Engineer: The target is a response regulator transcription factor from Kocuria carniphila.

Target sequence: MHAQTHDLTIIGNVFQRLQAVRRSAGVPELTPREFDVLERLRQGLMNREIAEIFHITENTVEYHMKNLLQKLGARNRLEVIERASSLGI

Starting minibinder: SPSYEELKRRIRELIALVRQAEKSGALDLELSMRINKELVEALDEILSDPKLYREFVEDQGATPEQMEELRKQVEENARNYSRYRRAQ

Predicted starting complex, target first:
């Protein structure tokens, strides 16, 4: 059992340890949709463009943006991008 | 493109780096981000190439369930460092 899957088991443990470093450093937990929105912000898309891509309303994009601002302690979309980058998100 | 043996060596070097950094108290956020990125990249090479995938499965004696769990772990950790997923 153990001898045949050494690297695979260890890889899983390594990922868990790296995640623990993130948690202890206070990196916030983003939802999958918040990650999706963040990526489009990095691409320079406006809320309307993001809404079109995900087939949602601009109000829904604003909701996710509000959550990103709060979770990252940012005051505007540029700071969201900067803070996310510094935290490895 | 790297061979399976090159990828295996790279993965083992990253594992050793985590262990050494933990022992010395040097595993901070910056180093953890770099190790995560490199580990995700090496594993994605293996998971994306059918020949490398088969070599890994045979070498590790991995079950289909273990490979699915690995794929989920790679995706989760790639999402946390979103730069990895832009090529998809």
């Amino acid at each position: 059992m153990h001898a045949q899957t050494h690297d695979l088991t260890i890889i899983g443990n390594v990922f868990q340890r790296l995640q623990a470093v993130r948690r202890s450093a206070g990196v916030p937990e983003l939802t999958p949709r918040e990650f999706d929105v963040l990526e489009r912000l990095r691409q320079g898309l406006m809320n309307r463009e993001i809404a079109e891509i995900f087939h949602i309303t601009e109000n829904t994009v604003e909701y996710h943006m509000k959550n990103l601002l709060q979770k990252l302690g940012a005051r505007n979309r540029l700071e969201v991008i900067e803070r996310a980058s510094s935290l490895g998100i | 493109s790297p061979s399976y043996e090159e990828l295996k060596r790279r993965i083992r070097e990253l594992i050793a780096l985590v262990r050494q950094a933990e022992k010395s108290g040097a595993l901070d956020l910056e180093l953890s981000m770099r190790i995560n990125k490199e580990l995700v990249e090496a594993l994605d090479e293996i998971l994306s190439d059918p020949k490398l995938y088969r070599e890994f499965v045979e070498d590790q004696g991995a079950t289909p369930e273990q490979m699915e769990e690995l794929r989920k772990q790679v995706e989760e950790n790639a999402r946390n460092y979103s730069r990895y997923r832009r090529a998809q």

Analyst: All structures and binding effects here are computed, not measured.

Engineer: Is V18→F with S32→A in the binder harmful or helpful to the complex?

Analyst: Neither; it is predicted to be roughly neutral. In helix 1, V18 only grazes the target's V14, R17 and L18, while the larger phenylalanine rests against them. In helix 2, alanine meets target V21 as serine does. The fuller contact brings no evident gain, so the starting binder remains the parent sequence.

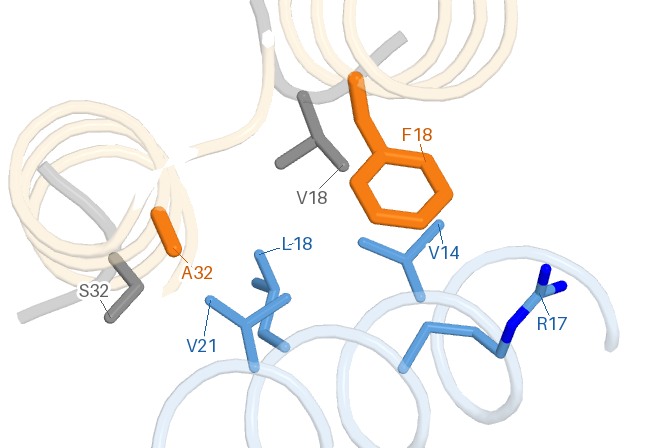
V18→F and S32→A, with old side chains gray, new ones orange, and target V14, R17, L18 and V21 blue. Dashes in these pictures mark polar contacts in a single prediction; a bond that most other predictions lack is treated as absent in the text.

Engineer: Would a design with E69→D and N80→F be expected to bind less well than the parent sequence?

Analyst: No, comparable binding is predicted. Both sit in helix 4, where neither acid at 69 holds a contact with the target. N80 lies against target R22, and phenylalanine extends that to F35 and I89. Binder N77 also gains a hydrogen bond to target R22. These additions look favorable, yet the pair brings no advantage and is dropped.

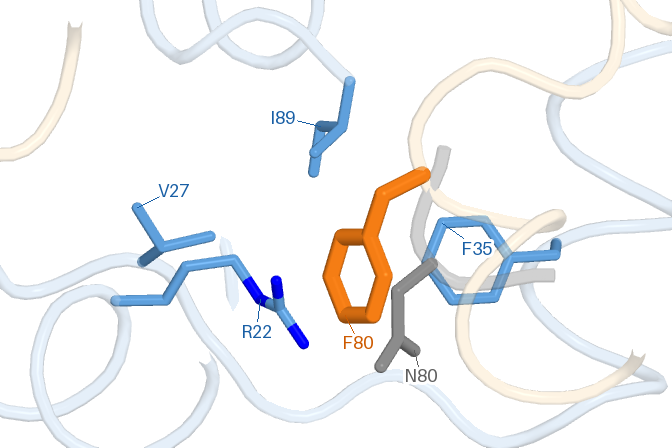
N80→F beside target R22, V27, F35 and I89.

Engineer: Is a design with K8→R and Q60→Y predicted to bind worse?

Analyst: No, about equally, as modelled. Q60 in helix 3 hydrogen-bonds to target D7 and the backbone of D7 and L8; tyrosine trades those bonds for packing against the same residues. Position 8 loses its faint touch on D7, and binder R12 loses its salt bridge there. The new packing may offset the polar losses. Neither mutation is kept.

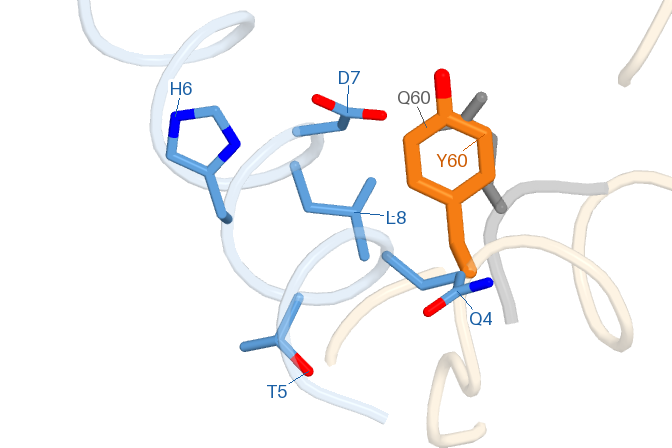
Q60→Y with target residues Q4 through L8.

Engineer: What's N80→Y likely to do to binding?

Analyst: Likely enhance it, the predictions say. Where asparagine meets only target R22, tyrosine also lies against V27, F35 and I89. Binder M33 and N77 gain contacts with target R22, and binder V74 with target F15. The ring plausibly covers a hydrophobic patch that asparagine cannot span. The earlier phenylalanine design is neutral, though, so the hydroxyl or the V27 contact may matter, unless E69→D masks a gain there. Y80 enters the parent sequence.

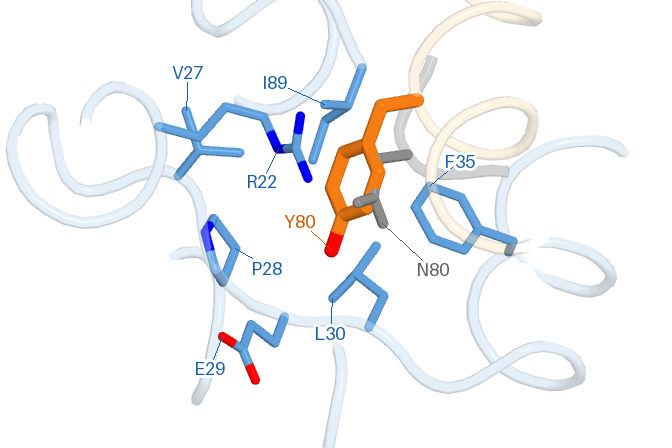
N80→Y among target R22, V27, F35 and I89.

Engineer: Imagine a binder that differs from this parent sequence only by I35→L and L43→I. How would its affinity compare?

Analyst: Predicted affinity is roughly unchanged. In helix 2, leucine at 35 loosens the contact with target L18, while binder V18 and L27 close in on that residue, perhaps compensating. Isoleucine at 43 still meets target I11 and F15. Both swaps preserve hydrophobic character, and neither is carried forward.

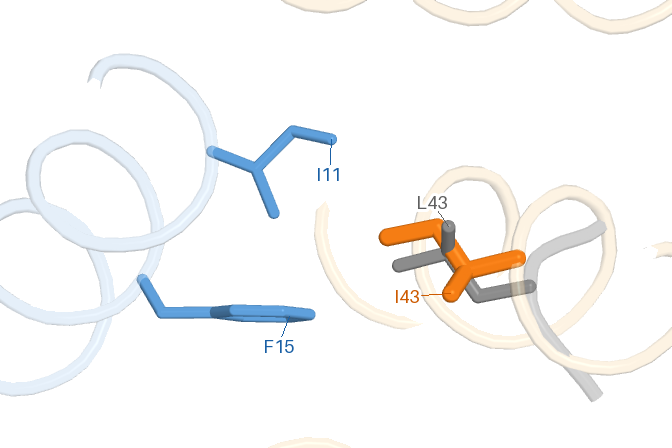
L43→I next to target I11 and F15.

Engineer: Summarise the binding consequence of R12→H with R83→Y.

Analyst: Unaltered binding, as modelled. In helix 1, histidine replaces the salt bridge to target D7 with a hydrogen bond and packing. In helix 5, R83 pairs with target E39 and bonds to the I89 backbone, but sits near the target's positive R42. Tyrosine makes no lasting contact, so lost attraction and relieved repulsion may cancel. The parent sequence stands.

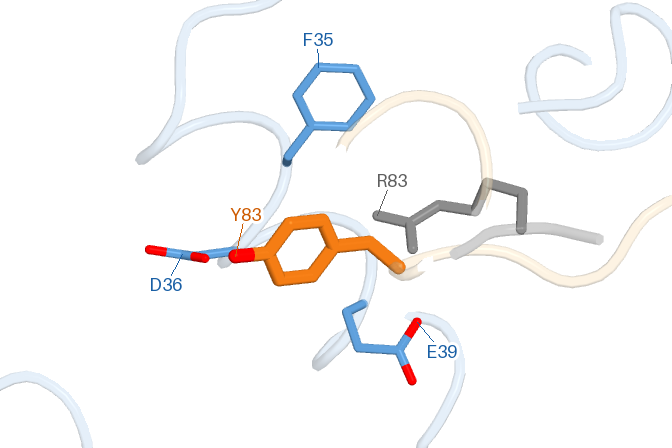
R83→Y near target F35, D36 and E39, with the old binder laid onto the new pose.

Engineer: Is M33→H with E68→A harmful or helpful to the complex?

Analyst: Helpful, by prediction. M33 in helix 2 leans on target R22. Histidine keeps that, reaches G88 and hydrogen-bonds to the backbone of L87, against which binder L29 now settles too. Position 68 in helix 4 has no stable contact either way. A polar ring anchoring the target's backbone is the likelier explanation, although the mutations are not separated. Both join the parent sequence.

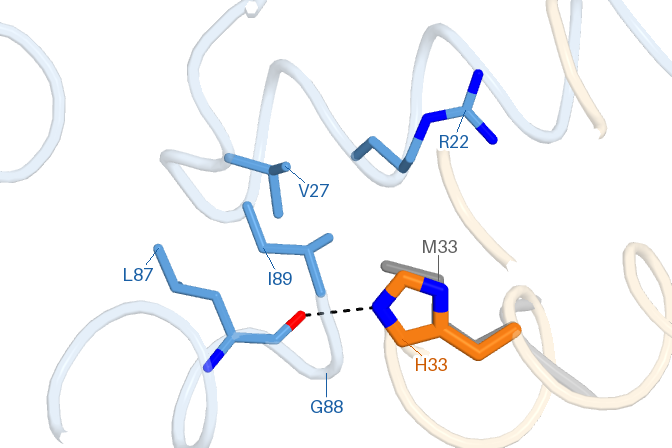
M33→H with target R22, V27, L87, G88 and I89.

Engineer: Would weaker binding be expected from R12→K with R85→H?

Analyst: No, similar binding is expected. Lysine keeps the positive charge and the salt bridge to target D7. In helix 5, R85 sits near the like-charged target R42, which histidine merely brushes. Easing that apparent repulsion yields no visible benefit, and the pair is set aside.

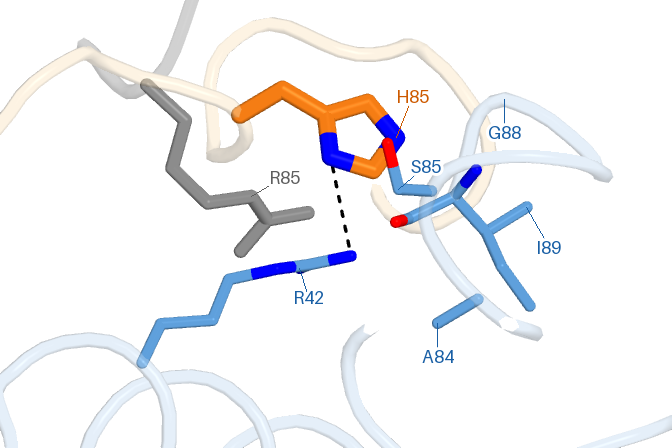
R85→H near target R42, G88 and I89, with the old binder superimposed on the new pose.

Engineer: Is a design with H33→D and R86→S predicted to bind worse?

Analyst: Yes, worse, as computed. The short aspartate hardly reaches target R22 and loses histidine's hold on G88 and the L87 backbone. Serine in helix 5 gives up the bond from R86 to the target's G88 backbone, and binder L29 leaves L87. Releasing the end of the target's chain probably outweighs a new salt bridge from binder R79 to target D36, though either mutation could be responsible. The parent sequence keeps H33 and R86.

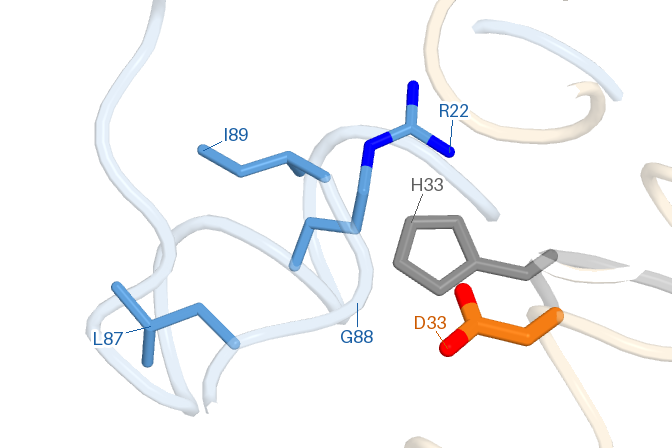
H33→D with target R22, L87, G88 and I89.

Engineer: What are R12→H and R85→Y likely to do to binding?

Analyst: Likely nothing, according to the predictions. Histidine again exchanges the salt bridge with target D7 for a hydrogen bond and packing, suggesting that a polar partner suffices there. Tyrosine at 85 removes the charge near target R42 but finds no contact of its own. Neither is adopted.

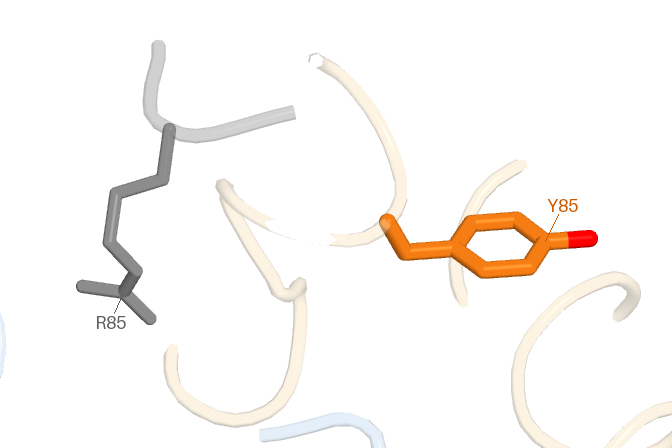
R85→Y, with the old binder laid onto the new pose and no target residue close enough to draw.

Engineer: Imagine the parent sequence with only N36→W and Q66→L changed. How would its affinity compare?

Analyst: Its predicted affinity is far lower. N36 in helix 2 touches target L18, whereas tryptophan spreads over F15, L18, Q19 and R22. Meanwhile, binder H33 loses target L87 and G88, and binder L29 loses L87. In helix 4, leucine at 66 only skims target L8, where glutamine fits closely. The bulky indole may wedge its neighbors off the target, but its effect is not isolated. Both are discarded.

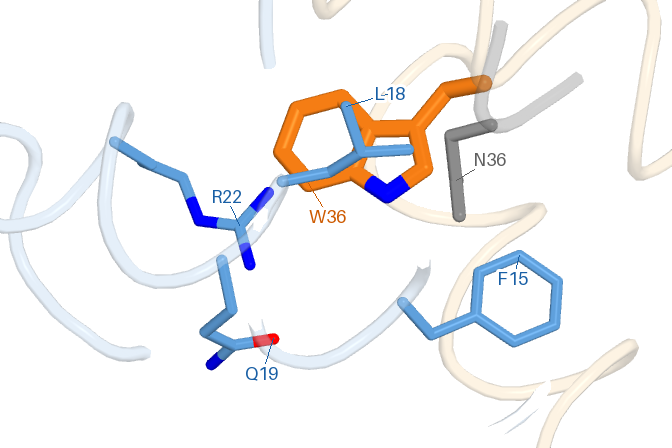
N36→W against target F15, L18, Q19 and R22.

Engineer: Summarise the binding consequence of V18→F alone.

Analyst: Essentially unaltered binding is predicted. Valine's glancing contact with target V14 and L18 becomes firmer packing that includes R17, while binder E22 stops packing against R17. The ring may simply trade one contact for another. The parent sequence keeps valine.

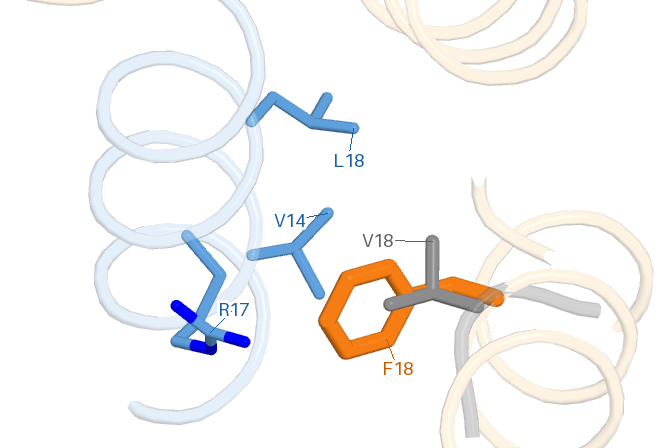
V18→F beside target V14, R17 and L18.

Engineer: Is R12→P with Y80→V harmful or helpful to the complex?

Analyst: Harmful, as modelled. Proline loses the salt bridge to target D7 and, lacking a backbone amide hydrogen, may disturb helix 1. Valine at 80 still meets target R22 but falls short of V27 and F35. Binder Q60 also loses its bond to the backbone of target L8. Either mutation could explain the decline, and neither is kept.

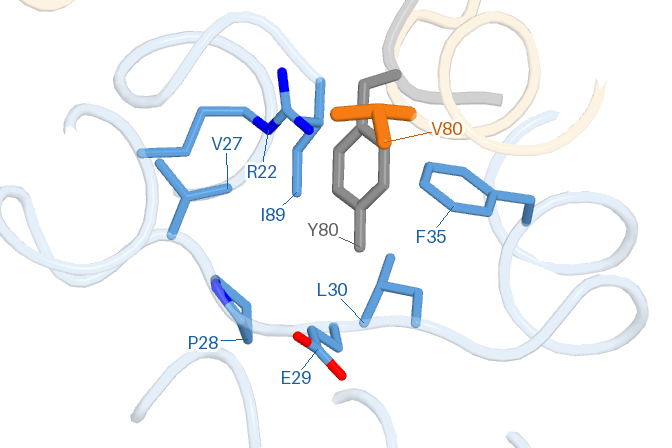
Y80→V among target R22, V27, F35 and I89.

Engineer: Would the Q73→N design be expected to bind less well than the parent sequence?

Analyst: No, comparable binding is predicted. This helix 4 amide rests against target F15 at either length, so the contact seems to tolerate a shorter side chain. Q73 stays.

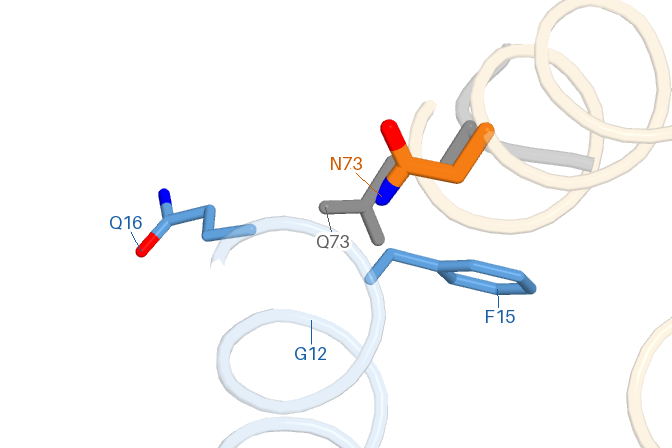
Q73→N near target G12, F15 and Q16.

Engineer: Is the N77→S design expected to bind worse?

Analyst: No, it is predicted to bind about equally. Serine, also in helix 4, keeps the contact with target F15 but gives up the hydrogen bond to R22, which suggests that bond contributes little. The parent sequence is unchanged.

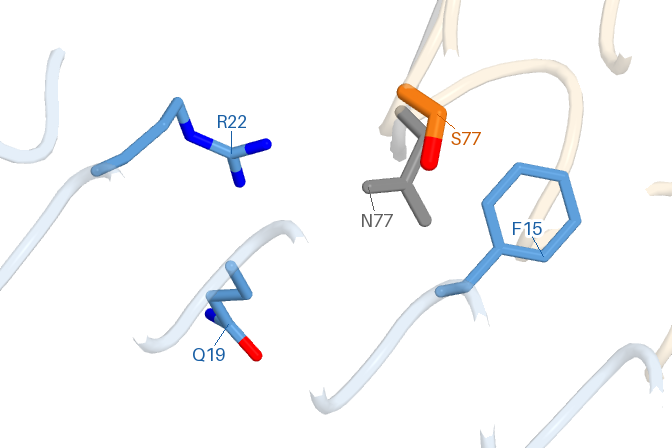
N77→S with target F15, Q19 and R22.

Engineer: What are S32→A and S82→R likely to do to binding?

Analyst: Likely enhance it, as computed. Alanine retains the contact with target V21. S82 in helix 5 has no lasting contact, whereas arginine forms a salt bridge with target E39 and lies along R42 despite their like charges. Since S32→A appears earlier in a neutral pair, the salt bridge is the more probable cause, though S82→R is never assessed alone. Both are carried forward.

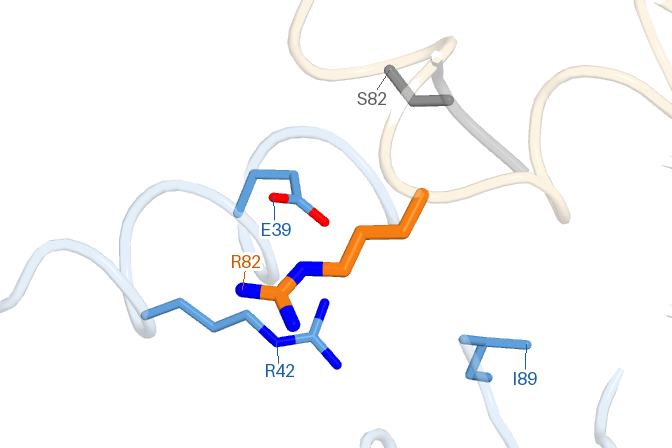
S82→R with target E39, R42 and I89.

Engineer: Which design comes out best overall?

Analyst: The one carrying S32→A, M33→H, E68→A, N80→Y and S82→R. It is predicted to bind far better than the starting binder, with a confidently modelled interface.

Final sequence: SPSYEELKRRIRELIALVRQAEKSGALDLELAHRINKELVEALDEILSDPKLYREFVEDQGATPEQMAELRKQVEENARYYRRYRRAQ

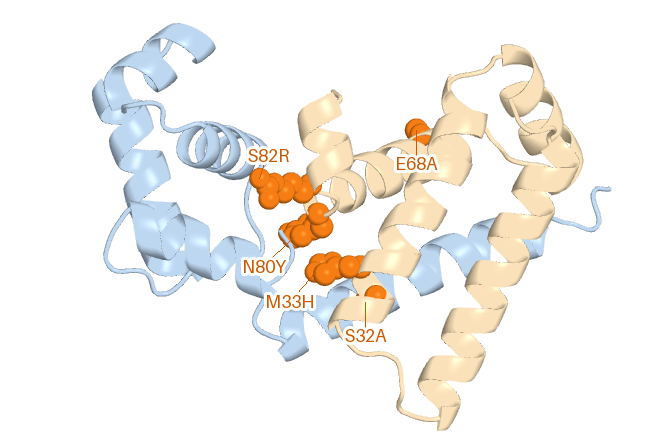
The whole final complex, with the target pale blue, the binder pale orange and side chains that differ from the start as orange spheres.

Engineer: What does this target want from a binder?

Analyst: The predictions favor a hydrophobic core with polar anchors around it. Binder I11, I35, L39, V40, L43 and V74 cover target I11, V14, F15 and L18. Binder F56 and L70 meet target L8, while binder L27, L29 and A32 cover the area around target V21 and A25. At the rim, binder R12 and Q60 engage target D7, and binder E22 pairs with target R17.

The clearest preference is tyrosine at binder position 80, spanning target R22, V27 and F35. The improved designs also favor histidine at 33, bonding to the target's L87 backbone, and arginine at 82, reaching target E39, though each arrives with a second mutation. Binder position 12 accepts arginine, lysine or histidine, and 73 and 77 tolerate shorter polar residues.

Judging from paired mutations, the binder should avoid proline at 12, aspartate at 33, valine at 80, serine at 86 and especially tryptophan at 36 with leucine at 66. Extra contact alone does not ensure better predicted binding, particularly when existing anchors are lost in exchange.